Editing a minibinder against a MerR family regulator

The binder covers a largely helical surface on a MerR family transcriptional regulator from Nitrobacteraceae, where a patch of nonpolar side chains lies beside polar and charged ones. The target sequence may be just one domain of the protein. All structures and outcomes here are computed, and none has been checked by experiment.

Target sequence: MQIGELARRFDVAPSKIRFLEDEGLVQPVRRTQAGYREYDESSADALSMILQAQSLGFTLDEIKGALAETKRHGLRHDYLIGQIARKLSELDRHIAQAQELRARLVCASKELKTRMKNGAKCDTRPAAPPPIRTNKPRPPQRGHRRIPAIAG

Starting binder, 90 residues: GLSETQRQLAGFYIVFGAPYARLIVARMEAATDPATLERLNRVFQTTLEQHERFLKASGDSPEAIAATRAAMREIERDYRRVYRRKRAAL

Co-folded model of the target and the binder:
Amino acid sequence: MQIGELARRFDVAPSKIRFLEDEGLVQPVRRTQAGYREYDESSADALSMILQAQSLGFTLDEIKGALAETKRHGLRHDYLIGQIARKLSELDRHIAQAQELRARLVCASKELKTRMKNGAKCDTRPAAPPPIRTNKPRPPQRGHRRIPAIAG
Amino acid sequence: GLSETQRQLAGFYIVFGAPYARLIVARMEAATDPATLERLNRVFQTTLEQHERFLKASGDSPEAIAATRAAMREIERDYRRVYRRKRAAL
Repeated sequence: MQIGELARRFDVAPSKIRFLEDEGLVQPVRRTQAGYREYDESSADALSMILQAQSLGFTLDEIKGALAETKRHGLRHDYLIGQIARKLSELDRHIAQAQELRARLVCASKELKTRMKNGAKCDTRPAAPPPIRTNKPRPPQRGHRRIPAIAG
Repeated sequence: GLSETQRQLAGFYIVFGAPYARLIVARMEAATDPATLERLNRVFQTTLEQHERFLKASGDSPEAIAATRAAMREIERDYRRVYRRKRAAL
């Protein structure tokens, strides 16, 4: 099949497939005499695996590492379990950070409501919002983890 | 069957297939236009077909295979309910 058919089958832009090809993750099986790339079911299976892993928050570097490990040692279920556990720990850290930020905003909101209730009577008690870190936590990097091709 | 490369990747498809199918259903729920809904429908059907093909070739125990199929059948029932409702609404 050519790139257009492959792209439609998995609902991705052809540019996504070319990008993954440049990364060495998806390969055409040959070129036609006119120079068009030709893909087979092996190409489609590789593309599908990459899209599924990315949709679950795995980066291209993590996927490349898993493929290299599988090529070197064969598929190992303990390796996949470990990779999933690591991703879960990353998500737990992000959730905890978001919960901490939420708690700080609740505190700030209560302080502001207290100031409103007392009016402007020069209350100089610190409106102690949570300490602001010198480097703010980055928002979850959804754009870099999710490749839009699966979403549509 | 499967090529040697496809057999080596079968575990990946079995592990990720059900969570990925759940994600597609969630995206169908969020769809705001018919074209997006129909694209997601095609991706879901492809995912089911690939998952079953790799499951048959997995070499897993009959109990593991049955459990994986049951999980995917539950997701497929959810998918049909969501797809029908969204198609009627969009």

At the start, the binder's first helix lays Phe12, Tyr13, Phe16 and Tyr20 along the target, around Met49, Gln52, Leu56 and Leu80. Its second helix meets target Phe10, Asp11 and Asp45. Each round edits the best design so far and is compared with it.

1. Is R27K predicted to disrupt association with the target? Result: No, association is about the same. Neither arginine nor lysine at this first-helix position holds a steady target contact, and the positive charge is preserved. The starting design stays.

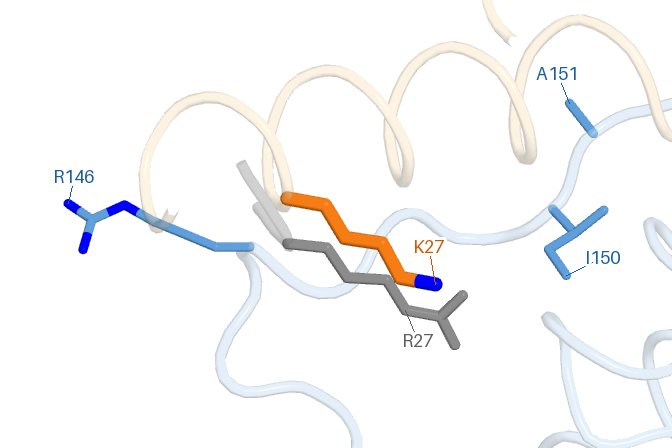
R27K near target Arg146, Ile150 and Ala151, with the old side chain gray, the new one orange and target residues blue. These views use one predicted model apiece and draw its polar contacts as dashes; a bond that most other predictions lack is treated as absent in the text.

2. Claim: the L40M variant is a better binder. Agree or disagree? Result: Disagree; it is predicted to be about equal. Binder Leu40, in the second helix, has no steady partner on the target, and methionine only grazes target Asp11. Exchanging nonpolar residues at the margin seems to matter little, and the edit is not kept.

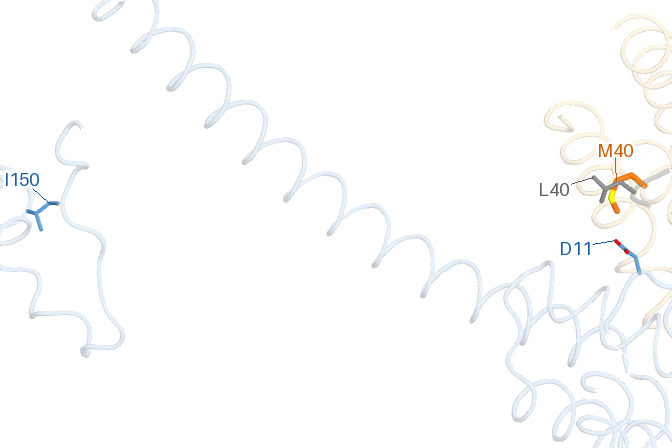
L40M with target Asp11 and Ile150.

3. Before F12L goes on an order sheet, does it hurt predicted binding? Result: No, it is essentially neutral. Binder Phe12 rests against target Met49, Ala66, Leu75 and Leu80. Leucine retains Met49 and Leu80, which suggests that a smaller hydrophobic side chain can do the essential work. With no gain, Phe12 stays.

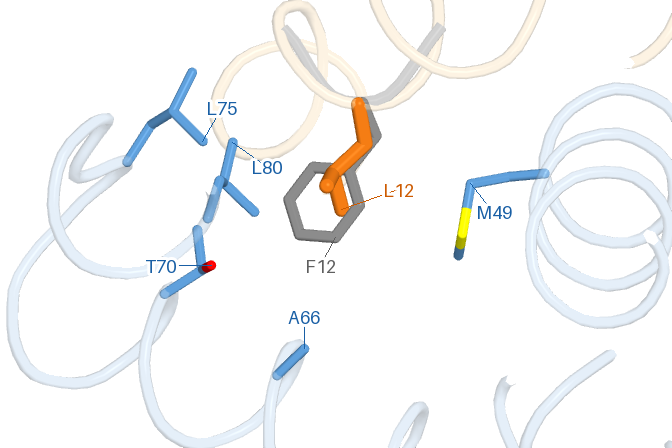
F12L among target Met49, Ala66, Thr70, Leu75 and Leu80.

4. Should G11P be considered a downgrade? Result: No, it is a predicted upgrade. Binder Gly11 only brushes target Leu75 and Leu80, whereas proline sits against Leu75 and His77. Next door, binder Phe12 trades target Ala66 and Leu80 for Ala53. Proline often strains a helix, but here its compact ring may supply surface that glycine lacks. G11P is carried forward.

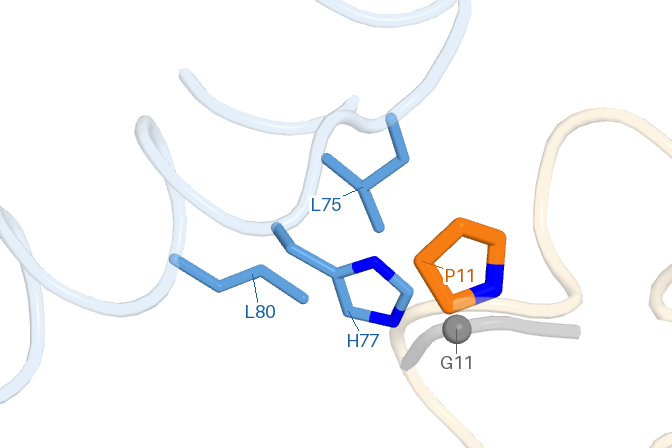
G11P beside target Leu75, His77 and Leu80.

5. What would you expect from R27F? Result: Expect much weaker binding. Binder Arg27 now just reaches target Ser55, while phenylalanine finds no steady partner. The pose shifts, and binder Thr46 leaves target Phe10. Since lysine was tolerated, this position may prefer a flexible, charged side chain, though the small local change hardly explains so large a drop. Arg27 stays.

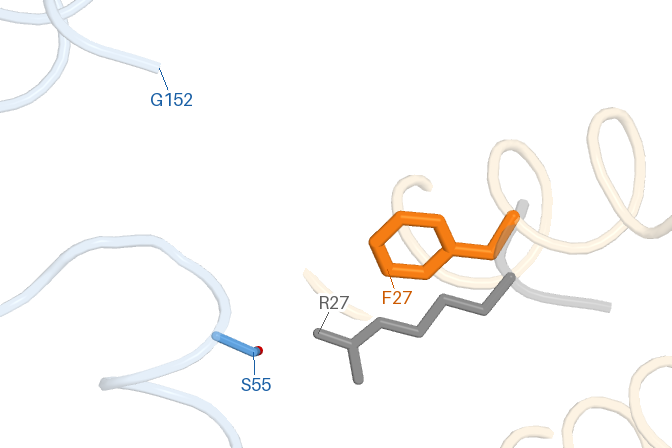
R27F with target Ser55 and Gly152.

6. Estimate whether F54G improves, impairs or maintains binding. Result: It likely impairs it. Binder Phe54, in the second helix, lies against target Asp45. Glycine gives up that contact, and binder Gln6 and Pro11 lose target Ser42 and His77, respectively. Removing the ring probably leaves a gap and may also loosen the helix. The edit is dropped.

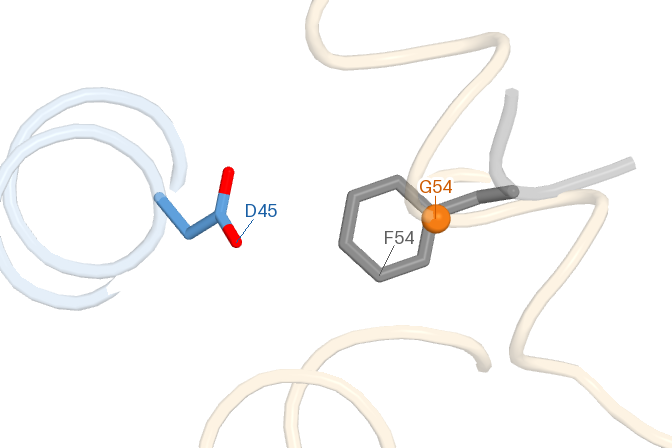
F54G beside target Asp45.

7. Does F54H disrupt association in the model? Result: Yes, association weakens. Histidine touches target Asp45 just as phenylalanine does, so the contacts do not explain the loss. Taken with the glycine result, it suggests that binder position 54 benefits from a larger, less polar ring. Phe54 is retained.

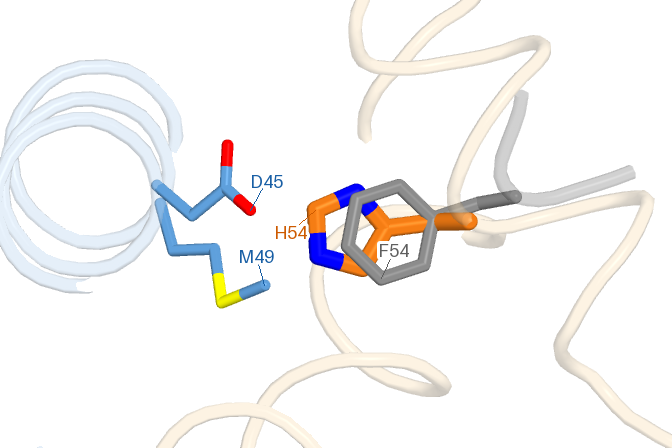
F54H with target Asp45 and Met49.

8. Claim: Y20Q makes a better binder. Agree or disagree? Result: Disagree; predicted binding is far worse. Binder Tyr20 lies across target Gln52 and Ser55. Glutamine still touches Gln52 and hydrogen-bonds to Ser55, but binder Leu23 loses Ser55 and binder Pro11 loses target His77. The new bond apparently cannot replace tyrosine's broad side chain, so Tyr20 stays.

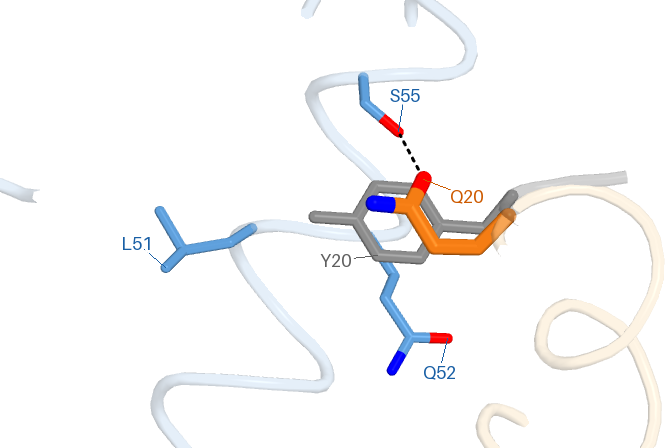
Y20Q near target Leu51, Gln52 and Ser55.

9. Would Q50Y hurt binding? Result: Yes, predicted binding suffers. From the second helix, binder Gln50 hydrogen-bonds to target Asp45, Ser48 and Gln52. Tyrosine bonds instead to target Arg9 and Glu41 and leans on Phe10, Ala44 and Asp45. Despite those new partners, the original network seems more valuable, perhaps because a slim amide fits this polar spot better. The edit is discarded.

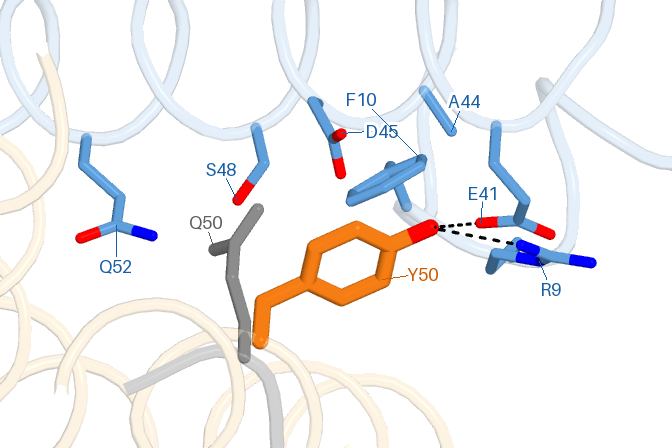
Q50Y among target Arg9, Phe10, Glu41, Ala44, Asp45, Ser48 and Gln52.

10. Is P11G/F12R a downgrade from the best design so far? Result: Yes, a predicted downgrade. Glycine at binder position 11 loses target His77 and scarcely reaches Leu75. Arginine at 12 keeps target Met49, gives up Gln52 and Ala53, meets Leu75, and hydrogen-bonds to Thr70 and the Ala66 backbone. Binder Phe16 loses target Phe58 and Ile84. Charge in a nonpolar patch may be costly, but undoing the helpful proline could itself account for the loss. Neither edit is kept.

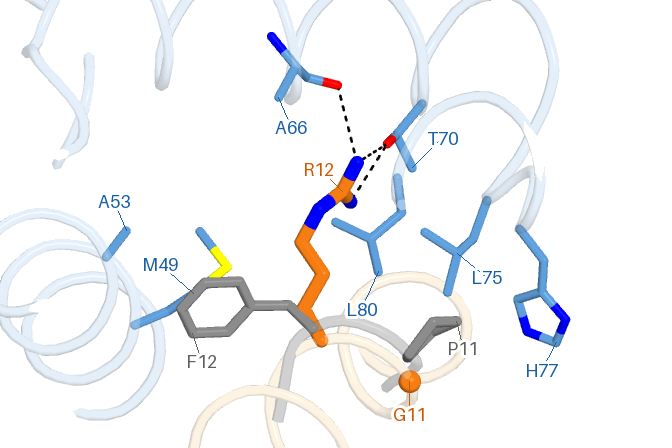
P11G/F12R with target Met49, Ala53, Ala66, Thr70, Leu75, His77 and Leu80.

11. What would you expect if L9Y were applied? Result: Expect stronger binding. Binder Leu9, early in the first helix, touches only target Met49, while tyrosine also spans Asp45, Ala46 and Leu67. Binder Phe12 picks up target Ala66 and Leu67, and Pro11 meets target Arg76. The larger ring plausibly fills space that leucine leaves open between target helices. L9Y joins G11P in the best design so far.

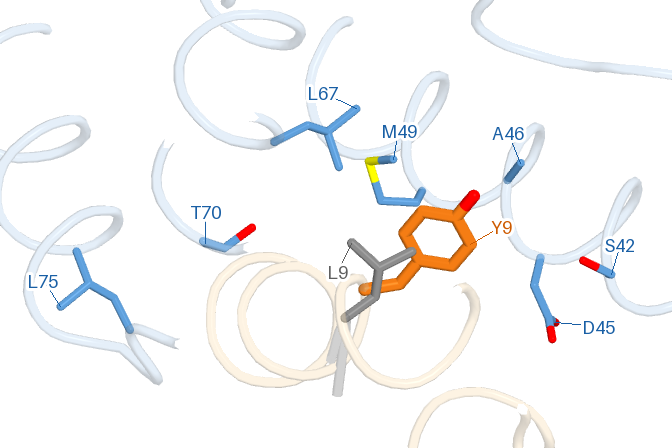
L9Y among target Ser42, Asp45, Ala46, Met49, Leu67, Thr70 and Leu75.

12. Estimate whether Y20F improves, impairs or maintains binding. Result: It likely impairs it. Phenylalanine keeps tyrosine's contacts with target Gln52 and Ser55, although binder Tyr9 slips off target Asp45 and Ala46. The local contacts leave the loss unexplained. Since glutamine also fails here, this polar surface may favor ring and hydroxyl together. Tyr20 remains.

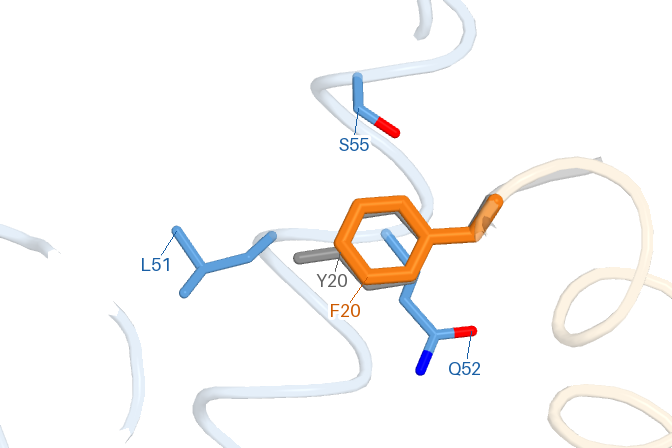
Y20F near target Leu51, Gln52 and Ser55.

13. Is G17A expected to disrupt association? Result: Yes, association is weakened. Binder Gly17, midway along the first helix, lightly touches target Gln52. Alanine gains a backbone hydrogen bond to that residue, but binder Tyr13 loses its bond to the target Met49 backbone, and Tyr9 leaves target Asp45. Even a methyl group may be enough to nudge the helix out of place. Glycine stays.

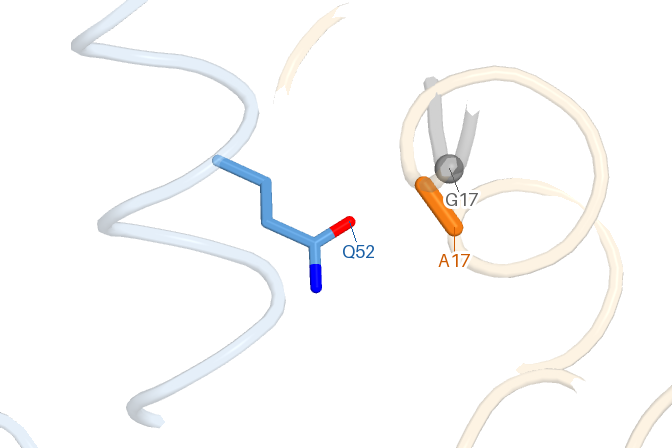
G17A beside target Gln52.

14. Claim: Y9K/F54Y improves on the best design so far. Agree or disagree? Result: Disagree; it is predicted to bind far worse. Lysine at binder position 9 keeps target Met49 but loses Asp45, Ala46 and Leu67. Tyrosine at 54 stays against target Asp45 and adds a hydrogen bond to it. Losing the ring at 9 is a plausible cause, given round 11, but the paired edits cannot be separated. Both are dropped.

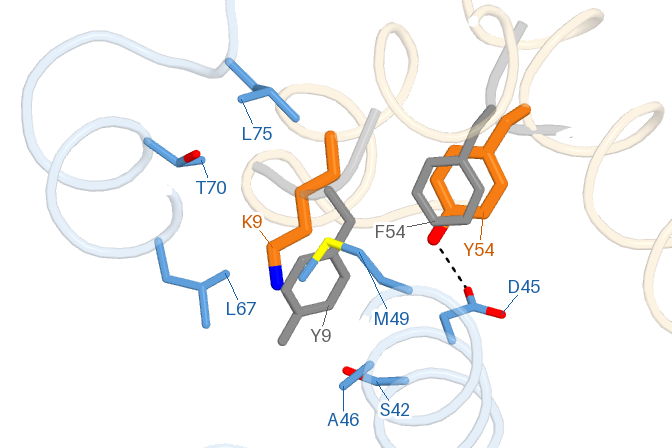
Y9K/F54Y with target Ser42, Asp45, Ala46, Met49, Leu67, Thr70 and Leu75.

15. Before ordering P11K, ask: does it hurt binding? Result: Yes, predicted binding suffers badly. Binder Pro11 rests against target Arg76, whereas lysine touches Leu75 instead, and binder Val15 loses target Ile84. A long, positive side chain may suit this arginine-bearing loop poorly. With glycine also behind proline, a compact nonpolar residue looks preferable, and Pro11 stays.

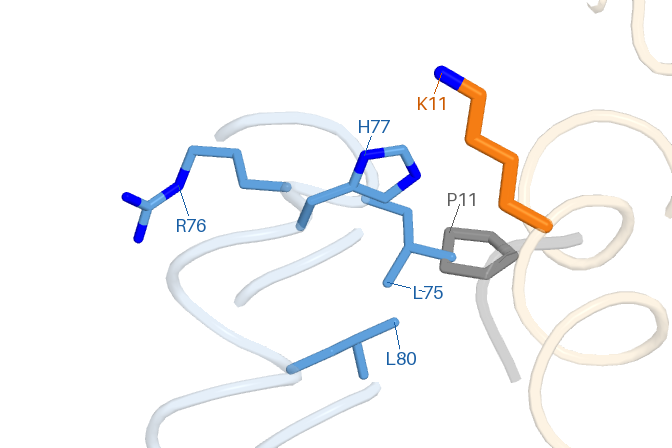
P11K beside target Leu75, Arg76, His77 and Leu80.

16. Should Q8A/L23Q be considered a downgrade? Result: No, the model makes it an upgrade. Binder Gln8 touches target Leu67, while alanine meets Lys71 and makes a backbone hydrogen bond to Thr70. Farther along the helix, glutamine at 23 keeps leucine's contact with target Ser55 and adds hydrogen bonds to its side chain and backbone. A closer approach at one end and a polar match at the other could each help, but neither is tested alone. Both edits are carried forward.

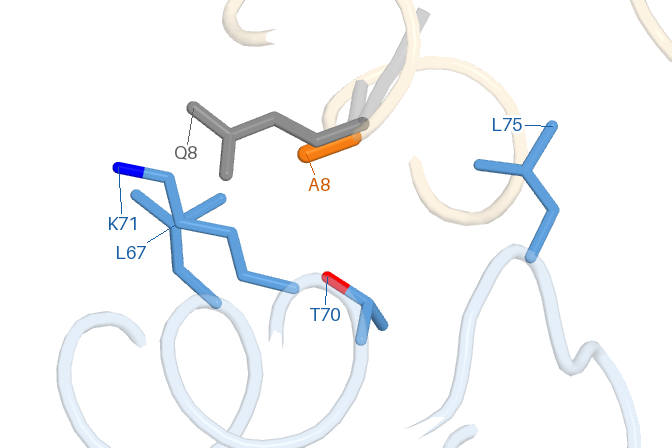
The Q8A edit with target Leu67, Thr70, Lys71 and Leu75.

17. What would you expect from T5I? Result: Expect much weaker binding. Binder Thr5 only skims target Lys71, and isoleucine has no steady contact. Nearby, binder Gln6, Ala8 and Pro11 lose target Ser42, Lys71 and Thr70, respectively. Threonine may help seat the start of the helix, though its own contact cannot explain the size of the loss. The edit is not kept.

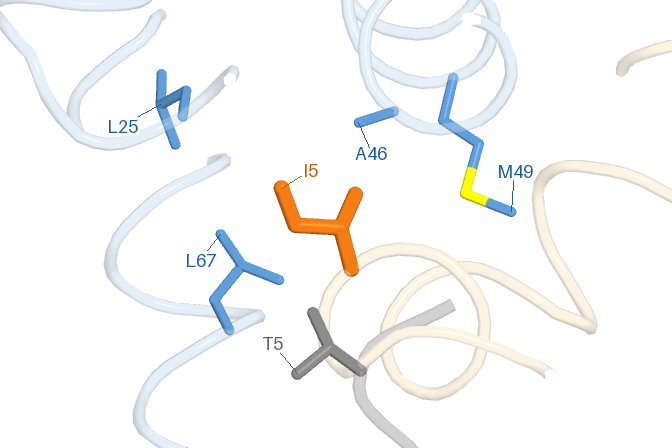
T5I with target Leu25, Ala46, Met49 and Leu67, the old binder laid onto the new pose.

18. Estimate whether A10R improves, impairs or maintains binding. Result: It likely impairs it severely. Binder Ala10 has only a faint contact with target Leu75, and arginine finds no steady partner. Its neighbors Ala8, Tyr9 and Pro11 lose target Lys71, Asp45 and Thr70, respectively. The effect looks indirect, perhaps from bulk or charge unsettling this stretch of helix. Ala10 stays.

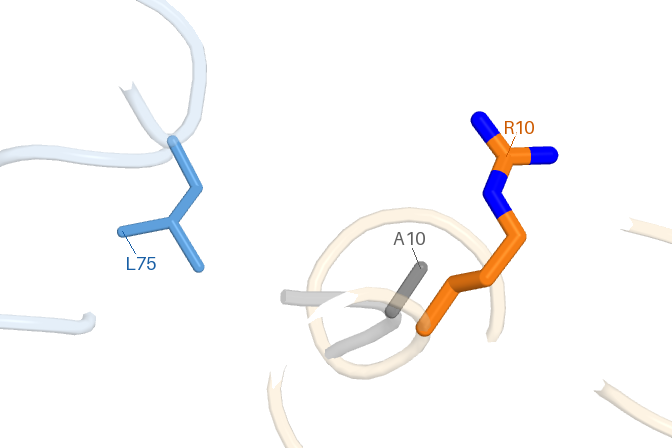
A10R near target Leu75.

The best design overall comes from round 16 and carries Q8A/L9Y/G11P/L23Q. It is predicted to bind far better than the starting design, with a confidently modelled interface.

Final binder: GLSETQRAYAPFYIVFGAPYARQIVARMEAATDPATLERLNRVFQTTLEQHERFLKASGDSPEAIAATRAAMREIERDYRRVYRRKRAAL

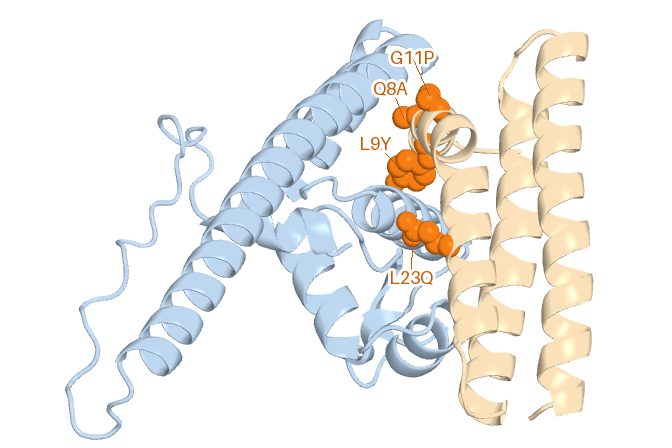
The whole final complex, with the target pale blue, the binder pale orange and side chains that differ from the start as orange spheres.

What does this target want from a binder? The predictions favor a first helix that covers its nonpolar patch: a large ring at binder position 9 against target Met49 and Leu67, a compact proline at 11 against the Leu75 to His77 loop, and a hydrophobic residue at 12, where leucine does about as well as phenylalanine. Binder Tyr13 and Phe16 also make broad contacts, though neither is varied.

On the polar side, the predictions favor binder Tyr20 over target Gln52 and Ser55, Gln50 bonding to target Asp45 and Ser48, and Phe54 against target Asp45. Binder Ala8 and Gln23 are favored as a pair. In the final model, binder Arg27 and Arg39 form salt bridges with target Asp11, as binder Arg53 does with target Asp45.

The predictions argue against enlarging binder Thr5, Ala10 or Gly17, placing lysine at 11, or putting a bulky ring at 27 or 50. They also caution against judging an edit by its new hydrogen bonds, since several variants gain one and still fare worse.